# Reading an antibody interface on a baculovirus endonuclease

A cysteine on a beta strand is the landmark of this site, with a mix of hydrophobic, polar and charged side chains around it. The target is an endonuclease from Alphabaculovirus, possibly just one domain of it, and the binder is an antibody Fv. Every structure and binding effect here comes from computation, with no measurement behind it.

Target sequence: MRHQSLYALYIIKTASRQYYTGISKNISQRFRQHQSGRGAKFLRSKTDLQLVYCSQNILCLGCALRVERRLKKRPISFKLKLIDRLINLEQLISFDCERNLCRK

Starting antibody: VH: QVQLVQSGGGVVQPGRSLKLSCLASGYTETSYLMNWVKQRPGRGLEWIGRIHVRYGITHYNQDFKDRFTISRDKSKNTLYLQMNSLRPEDTAVYYCARSEAMYLTDWGQGTLVTVSS VL: DIQMTQSPSTLSASVGDRVTITCKASENVDYFLSWYQQKPGKAPKLLIYGEDFLQTGVPSRFSGSGSGTDFTLTISSLQPDDFATYYCGQGMRDPETFGQGTKVEVK

Structure prediction before any mutation:
């Protein structure tokens, strides 16, 4: 059973090799929304979406937004290192959760 | 699309060494994680390890790392599994497989290794 | 290491049957569970990734479900091409590990 109160980070690859980063409490439902064109504007015109990275649902909203922002500022080569397991999510969230709401 | 063609198997005596090859072609991605997987007759799948072909970084299943080494030759688009001090329980089909994210998306045809006296 | 336990080990079925295979992980593997199909003499083939997403080219009669530690592969109406051995696998933690397999055979 997934935790509904915690967020997971995910990355979607498009057929044209563009990479979209997002957070969600339910990646499966969110990915289906993207596939059906009911999700993010960037993805609505894209086909053959593939989920290429997931974290577990371990982040509170504040930390999820922080990690999402940090990852979005990085070049695609950095995202590929995360996808390829050369780095892991803990290296992006090595800072303590200020409210102790994340699950470690 | 991605094609993985394996070679290098055969029948060998215990204690000997063998080097398996996996020729890769048709890459459409920038992600290059390659894996070796063992399957003994009538048994399930056992992950040996993986290598990032671009950077050469390897990760091993502890059960194999003493005797098995994963390497690659970028100029030949070829992945290798060096198997040393072979034992009868190493008799198996060995697969190379490309992973994308956390799952094994493309598999080679398999290479049979038989270790017997 | 994460242990993956499949059940049943063997199941006999007829064309048209609904087939259900279960996979239990020794710890939470949310999003990192995949299902593979293997026919005799052939390499495994990825069917489902991320618990319930169909790989390109896989028929819609295949579906995945479950979360956490308990997962299910379902074939809604078994076809002749579906007699094979099925494996679950996890990619969350090294070493990657697989269930022992479920052979689906002709009744």
């Amino acid at each position: 059973m997934r935790h509904q109160s915690l967020y997971a980070l995910y990355i979607i690859k498009t057929a044209s090799r563009q990479y979209y980063t997002g957070i969600s409490k339910n990646i499966s439902q969110r990915f289906r929304q993207h596939q059906s064109g009911r999700g993010a504007k960037f993805l609505r015109s894209k086909t053959d979406l593939q989920l290429v990275y997931c974290s577990q649902n371990i982040l509170c909203l504040g930390c999820a937004l922080r990690v999402e922002r940090r990852l979005k500022k990085r070049p695609i080569s950095f995202k590929l290192k995360l996808i390829d397991r050369l780095i892991n999510l803990e290296q992006l969230i090595s800072f303590d959760c200020e409210r102790n709401l994340c699950r470690k | 699309q991605v094609q993985l063609v394996q070679s290098g198997g055969g029948v060998v005596q215990p204690g000997r060494s063998l080097k398996l090859s996996c020729l890769a072609s048709g890459y459409t991605e920038t992600s290059y994680l390659m894996n070796w997987v063992k399957q003994r007759p009538g048994r399930g799948l056992e992950w040996i390890g993986r290598i990032h072909v671009r950077y050469g970084i390897t990760h091993y299943n502890q059960d194999f790392k003493d005797r098995f080494t994963i390497s690659r030759d970028k100029s030949k688009n070829t992945l290798y599994l060096q198997m040393n001090s072979l034992r009868p329980e190493d008799t198996a089909v060995y697969y190379c497989a490309r992973s994308e994210a956390m799952y094994l998306t493309d598999w080679g045809q398999g290479t049979l290794v038989t270790v017997s006296s | 290491d994460i242990q993956m336990t499949q059940s049943p080990s063997t199941l006999s079925a007829s064309v048209g049957d609904r087939v259900t295979i279960t996979c239990k992980a020794s710890e939470n593997v949310d999003y990192f569970l995949s299902w593979y199909q293997q026919k005799p003499g052939k390499a495994p083939k990825l069917l489902i990734y991320g618990e319930d997403f169909l790989q390109t080219g896989v028929p819609s009669r295949f579906s995945g479900s479950g979360s956490g530690t308990d997962f299910t592969l379902t074939i809604s109406s078994l076809q002749p091409d579906d007699f094979a051995t099925y494996y679950c696998g996890q990619g969350m933690r090294d070493p990657e590990t697989f269930g022992q397999g479920t052979k689906v055979e002709v009744k």

Binder residues carry HC for the heavy chain or LC for the light chain, and residues without a prefix belong to the target. Numbering runs sequentially along each chain, rather than by an antibody scheme. Each trial makes one or more swaps in the working design, the best so far, and is compared with it.

## The heavy chain at Arg85 and the strands

Is HC R50T predicted to compromise recognition of the target? Yes, modelled recognition is impaired. HC Arg50, in CDR-H2, lies close to Arg85, so removing its positive charge might seem to relieve a repulsion. With threonine, however, the antibody has no reliable placement on the target. The contacts do not explain why, and the arginine stays.

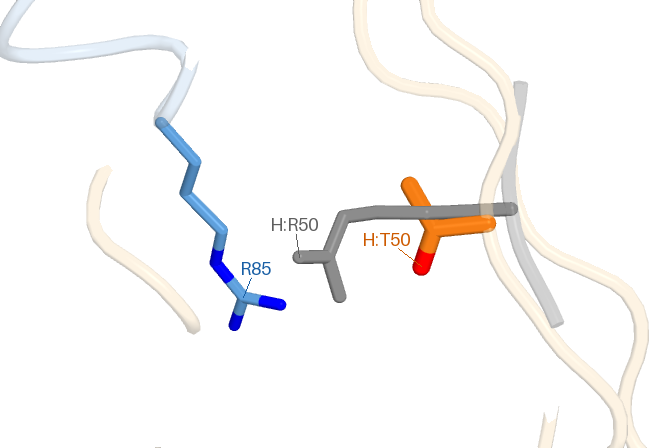
HC R50T near Arg85, with the old side chain in gray, the new one in orange and the target's residues in blue. Each close-up shows one of several predicted models, with close polar atoms joined by dashes; the text follows the consensus of the predictions, so the two can differ.

What binding outcome is expected from HC E100L, relative to the working design? Likely improved. HC Glu100, in CDR-H3, forms a salt bridge with Lys13, whereas leucine rests against Gln50 and Val52 on a strand. Covering that surface with a nonpolar side chain seems to be worth more than the ion pair, perhaps because charges must shed water to meet. HC Leu100 joins the working design.

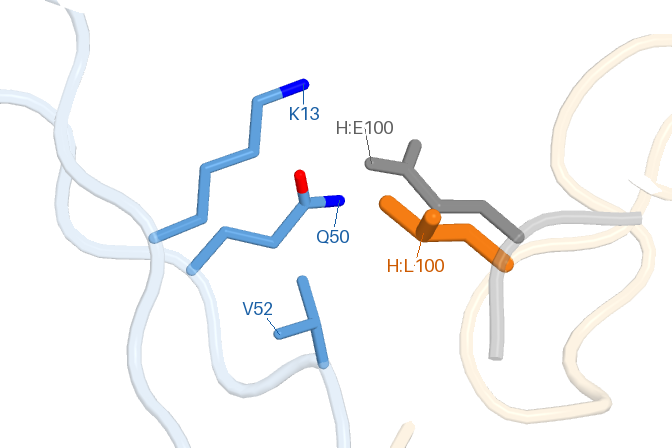
HC E100L with Lys13, Gln50 and Val52.

What is the predicted effect of HC T30D on binding? Neutral. HC Thr30, in CDR-H1, only grazes Arg17 at this stage, and aspartate finds no lasting partner. Elsewhere, HC Tyr55 gains contact with Lys81 and LC Tyr49 with Gln50, while LC Tyr31 loses Gln56. These shifts seem to cancel, and threonine is retained.

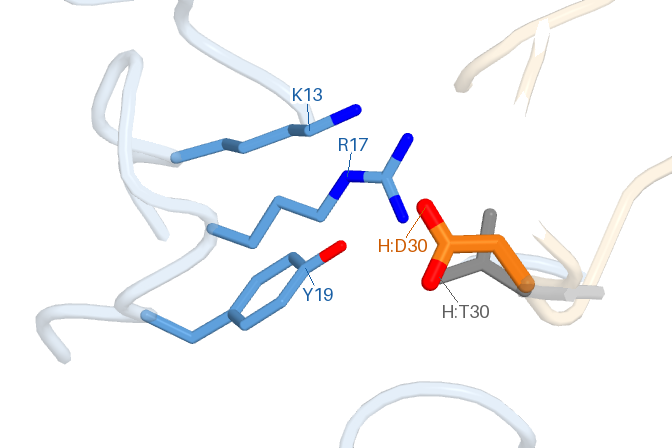
HC T30D with Lys13, Arg17 and Tyr19.

## The loops around Asp84 and Cys54

Does HC S31E/HC I57L/LC F32P compromise recognition in the model? Yes, severely. Beforehand, HC Ser31 brushes Asp84, HC Ile57 brushes Leu86, and LC Phe32 lies against Cys54. Afterwards, no dependable complex emerges. Glutamate could repel Asp84 and proline could distort CDR-L1, but no single swap can be blamed. None is kept.

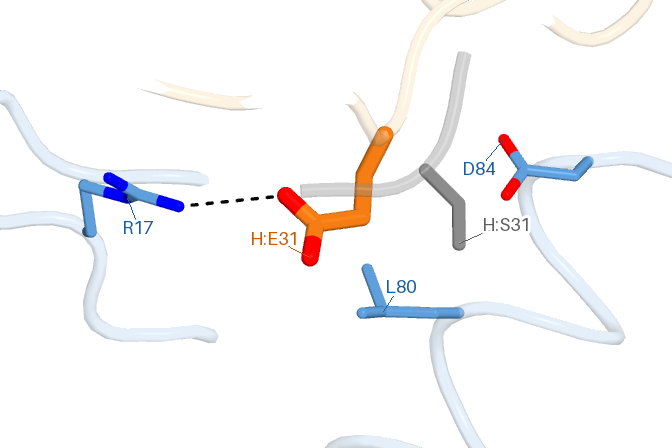
HC S31E with Arg17, Leu80 and Asp84.

How is LC F32N expected to bind relative to the working design? Likely comparably. Asparagine keeps only a glancing contact with Cys54, and LC Tyr31 loses Gln56. Meanwhile Arg85 gains a backbone hydrogen bond with HC Ala101 and a salt bridge with LC Glu96, which may compensate. The aromatic ring appears dispensable here, but with no gain from replacing it, phenylalanine stays.

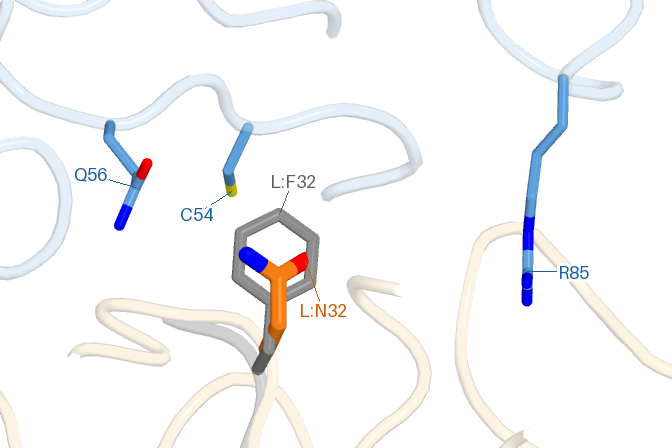
LC F32N with Cys54, Gln56 and Arg85.

## CDR-H3 and its light-chain neighbors

What is the modelled effect of HC L100T/LC G50D/LC G91T on binding? Strongly negative. In the working design, HC Leu100 covers Gln50 and Val52, LC Gly50 skims Ser28, and the backbone of LC Gly91 hydrogen-bonds to Arg85. The variant has no trustworthy docked position. Threonine offers less nonpolar surface, and side chains added at the glycines may crowd the interface, but these possibilities cannot be separated. The set is discarded.

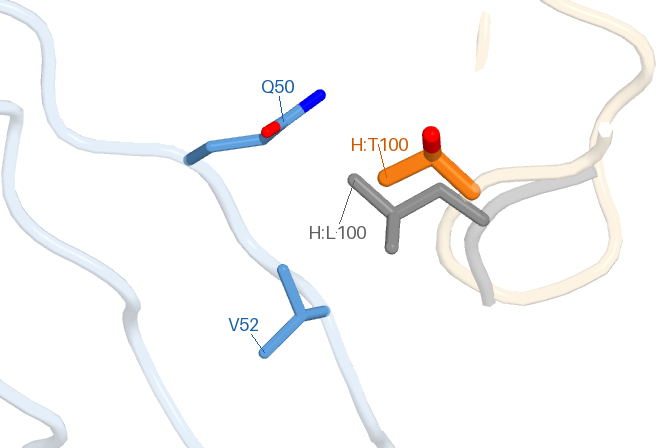
HC L100T with Gln50 and Val52, the variant overlaid on the earlier design's pose.

Would HC L100K/LC Y49K/LC G91F compromise predicted recognition? Yes, badly. These swaps replace the leucine on Val52, a framework tyrosine lightly touching Phe31 and Leu49, and the glycine bonded to Arg85. The model cannot place the result with confidence. Lysines may suit this rather basic target poorly, and phenylalanine demands far more room than glycine. The cause remains open, and the working design is unchanged.

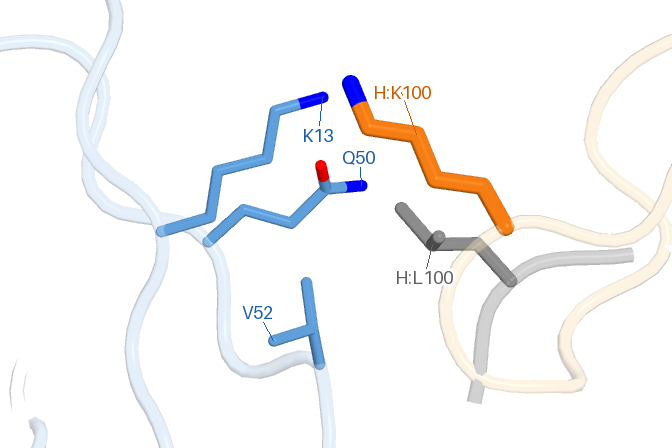
HC L100K with Lys13, Gln50 and Val52, the variant overlaid on the earlier design's pose.

## The helix carrying Ser28, Phe31 and Arg32

What is the expected outcome of LC F53I against the working design? Likely much improved. LC Phe53, in CDR-L2, lies along Ser28, Phe31 and Arg32. Isoleucine keeps the contact with Phe31 and reaches Leu51 on the strand, which LC Tyr49 now also touches. A compact, branched side chain may fit between helix and strand better than a broad ring does. LC Ile53 is carried forward.

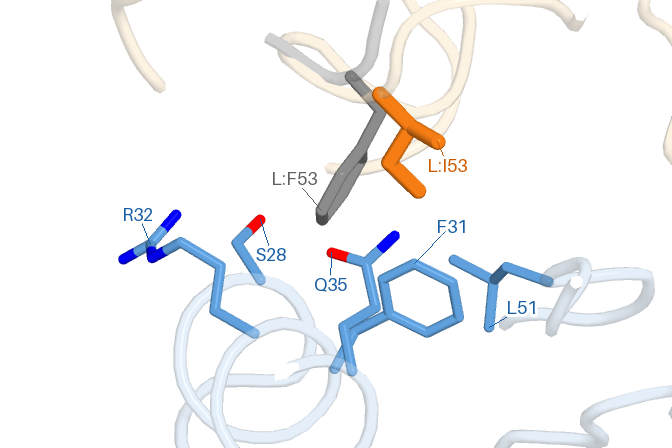
LC F53I with Ser28, Phe31, Arg32, Gln35 and Leu51.

What does HC Y103F/LC Y31I/LC D52S do to predicted binding? Positive. HC Tyr103 has only a faint contact with Leu51, and phenylalanine makes no consistent one. LC Tyr31 hydrogen-bonds to Asn57 and the Ile27 backbone while touching Ile27, Cys54, Gln56 and Asn57. Isoleucine gives up the hydrogen bonds and nestles against Ile27, Ser28 and Cys54. At LC position 52, aspartate's salt bridge to Arg32 becomes a hydrogen bond from serine.

The neighbors adjust too. LC Asp30 now meets Gln56 and hydrogen-bonds to the Asn57 backbone, and HC Thr30 meets Tyr19. LC Asn28 loses its hydrogen bonding to Gln56, and LC Ile53 loses Leu51. The gain belongs to the three swaps as a group, and all enter the working design.

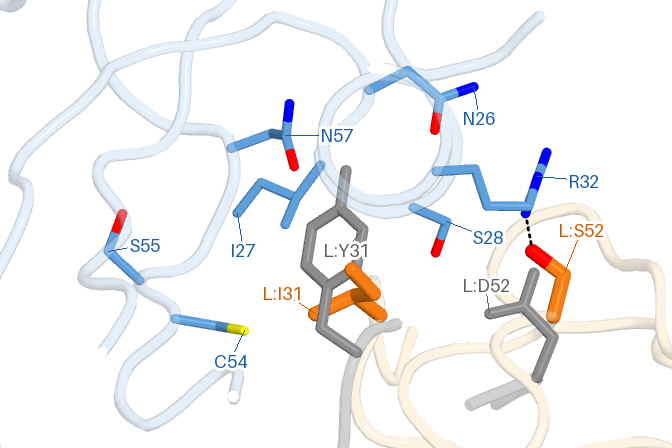
LC Y31I/LC D52S with Ile27, Ser28, Arg32, Cys54 and Asn57.

## The rim at Arg17

Does HC E29D compromise modelled recognition? No, it is essentially unaffected. HC Glu29, in CDR-H1, just reaches Leu80, while the shorter aspartate forms a salt bridge with Arg17. An ion pair at the rim may add little because water competes for the charges. The swap is not adopted.

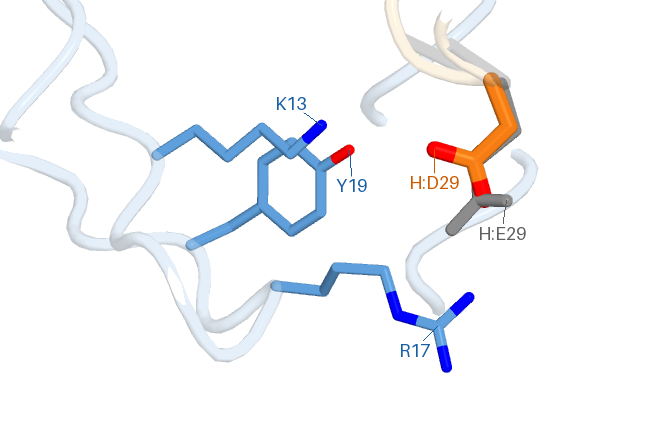
HC E29D with Lys13, Arg17 and Tyr19.

## Gln56, Asn57 and Arg2

How should LC D30S fare relative to the working design? Binding is predicted to be greatly impaired. LC Asp30, in CDR-L1, rests on Gln56 and hydrogen-bonds to the Asn57 backbone. Serine makes only marginal contact with either, and the salt bridge between LC Glu51 and Arg2 disappears as well. The carboxylate probably anchors this loop in a way that a short hydroxyl side chain cannot. Aspartate stays.

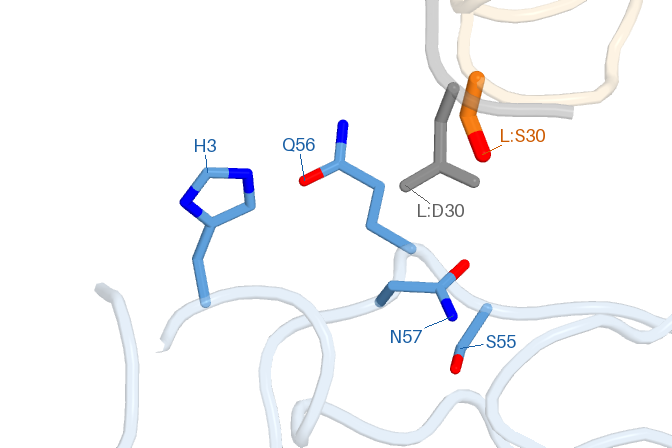
LC D30S with His3, Ser55, Gln56 and Asn57.

What is the computed effect of LC M92Q on binding? Negative, by a wide margin. Methionine and glutamine at this CDR-L3 position each lie against Gln56, but with glutamine LC Asp30 loses its hydrogen bond to the Asn57 backbone. That echoes the previous trial and suggests that methionine's nonpolar chain helps hold the arrangement in place. Methionine is retained.

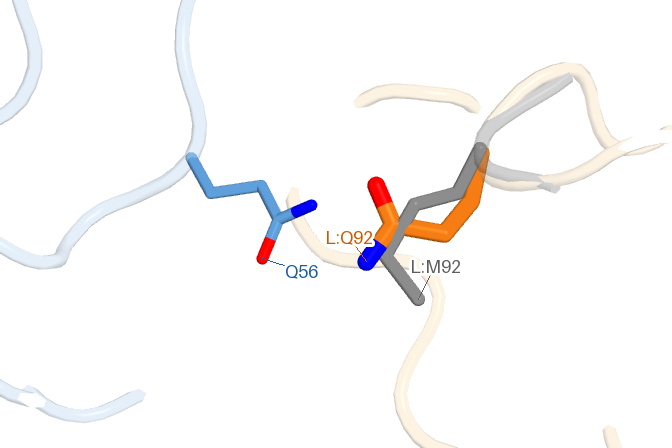
LC M92Q with Gln56.

Is LC E51A expected to compromise recognition? Yes, it is predicted to suffer. LC Glu51, in CDR-L2, forms a salt bridge with Arg2, whereas alanine has no stable contact with the target. LC Ile31 also comes away from Ser28 and Cys54. This ion pair may therefore help position the nearby packing, and glutamate stays.

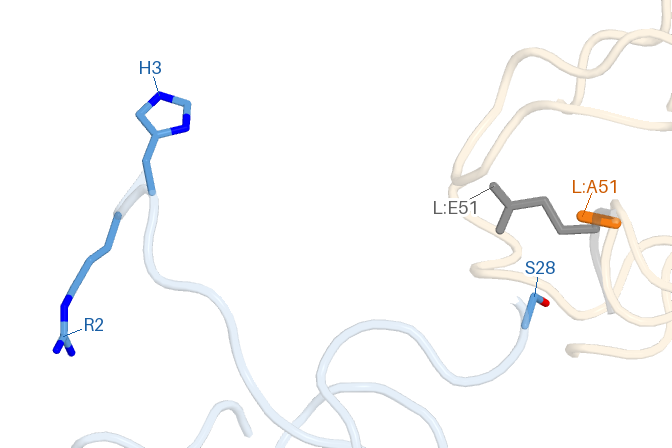
LC E51A with Arg2, His3 and Ser28.

## CDR-H1, CDR-H3 and CDR-L2 across the site

What outcome is expected for HC T30S/HC S31Y/LC I53A relative to the working design? Likely far weaker binding. By now HC Thr30 hydrogen-bonds to Lys13 and Tyr19 and fits against them and Val52. HC Ser31 hydrogen-bonds to Asp84, and LC Ile53 touches Ser28 and Phe31. The variant yields no convincing complex. Lost nonpolar surface or the added bulk of tyrosine could be responsible, and none of the swaps is kept.

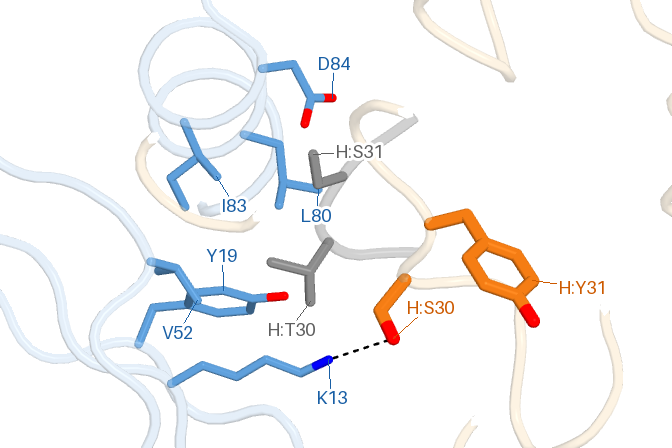
HC T30S/HC S31Y with Lys13, Tyr19, Val52 and Asp84.

How does HC T28S/HC L33G/LC G50D affect predicted binding? Very negatively. HC Thr28 grazes Lys13, HC Leu33 leans on Asp84, and the LC Gly50 backbone hydrogen-bonds to Ser28. After the swaps, the antibody's placement is uncertain. Removing leucine may leave a gap and adding aspartate may crowd the helix, though neither is tested alone. The set is dropped.

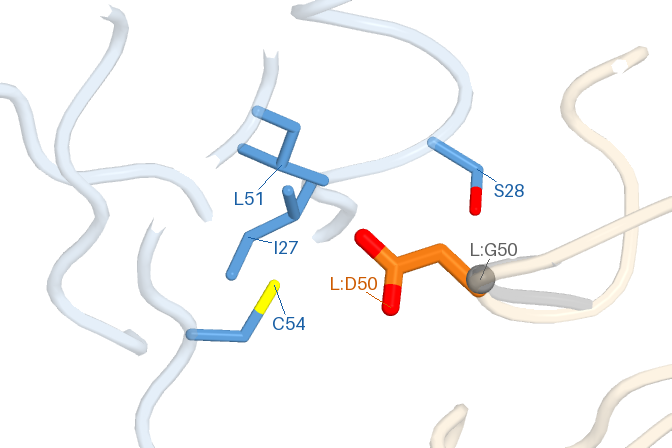
LC G50D with Ile27, Ser28, Leu51 and Cys54, the variant overlaid on the earlier design's pose.

Does HC A101P compromise recognition in the prediction? Yes, heavily. HC Ala101 sits against Val52, and with proline the model finds no secure binding position. Proline restricts the backbone and removes its amide hydrogen, which may reshape CDR-H3 right beside HC Leu100. Alanine stays.

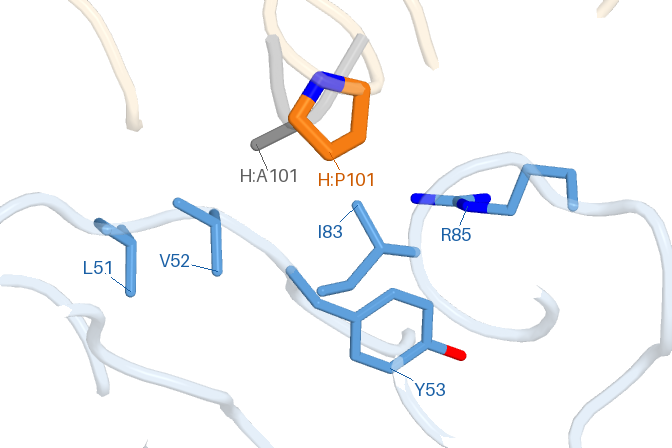
HC A101P with Leu51, Val52, Tyr53, Ile83 and Arg85, the variant overlaid on the earlier design's pose.

What is expected of LC G50K compared with the working design? Binding is likely much impaired. The backbone of LC Gly50 comes close enough to hydrogen-bond with Ser28, while the lysine variant has no reliable placement. The earlier sets containing aspartate here also score poorly, so lack of room or a need for glycine's flexibility is a more plausible cause than the sign of the charge. Glycine is retained.

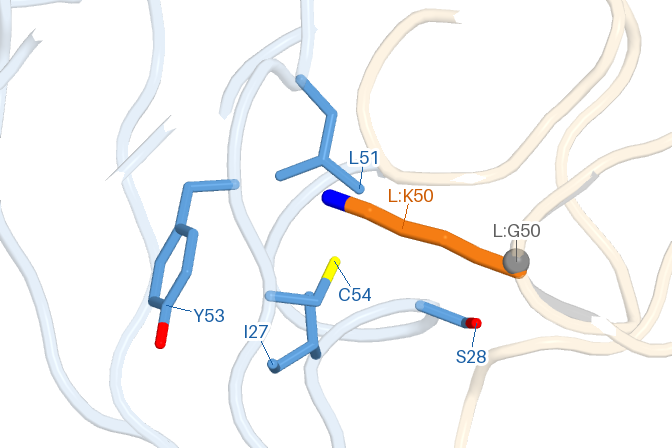
LC G50K with Ile27, Ser28, Leu51, Tyr53 and Cys54, the variant overlaid on the earlier design's pose.

What is the predicted effect of HC T28I/LC S52Y/LC I53V on binding? Sharply negative. HC Thr28 lightly touches Lys13, LC Ser52 hydrogen-bonds to Arg32, and LC Ile53 meets Ser28 and Phe31. The variant cannot be docked with confidence. Tyrosine may be too large beside the helix, or valine too short, but the swaps are not separated. None is carried forward.

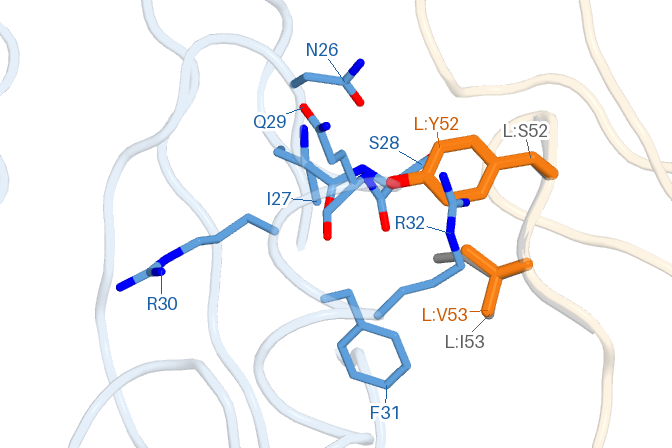
LC S52Y/LC I53V with Ser28, Phe31 and Arg32, the variant overlaid on the earlier design's pose.

## The assembled interface

The best design overall carries HC E100L/HC Y103F/LC Y31I/LC D52S/LC F53I. It is predicted to bind far better than the starting antibody, and its interface is modelled with confidence.

Final antibody: VH: QVQLVQSGGGVVQPGRSLKLSCLASGYTETSYLMNWVKQRPGRGLEWIGRIHVRYGITHYNQDFKDRFTISRDKSKNTLYLQMNSLRPEDTAVYYCARSLAMFLTDWGQGTLVTVSS VL: DIQMTQSPSTLSASVGDRVTITCKASENVDIFLSWYQQKPGKAPKLLIYGESILQTGVPSRFSGSGSGTDFTLTISSLQPDDFATYYCGQGMRDPETFGQGTKVEVK

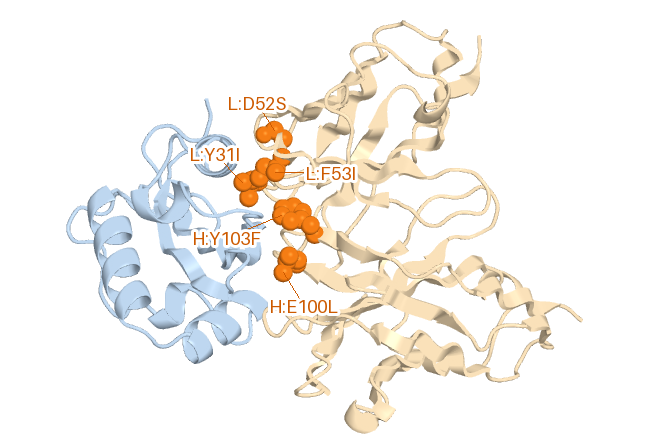
The whole final complex, with the target in pale blue, the binder in pale orange and the side chains that differ from the start as orange spheres.

## What this target wants

The predictions favor medium-sized aliphatic side chains on the strand and the adjoining helix: HC Leu100 on Gln50 and Val52, and LC Ile53 on Phe31. LC Ile31 on Ile27 and Cys54 fits that pattern, although it is supported only as part of a group, as is LC Ser52 at Arg32.

They also favor acids in specific places: LC Asp30 at the Asn57 backbone and LC Glu51 at Arg2, with nonpolar LC Met92 beside Gln56. Salt bridges are not valuable everywhere, since the one to Lys13 is profitably traded away and one to Arg17 adds nothing evident.

On the heavy-chain side, the final model has HC Thr30 hydrogen-bonding to Lys13 and Tyr19, with HC Ser31, HC Leu33 and HC His52 gathered around Asp84. HC Met102 covers Arg85 and HC Tyr55 covers Leu86. These contacts are not individually tested in that design.

The predictions favor keeping LC Gly50 and HC Ala101 small, and they argue against lysine at the former and proline at the latter. They also discourage removing the acids at LC 30 and LC 51, putting glutamine at LC 92, or trading HC Arg50 for threonine simply because a like charge lies nearby.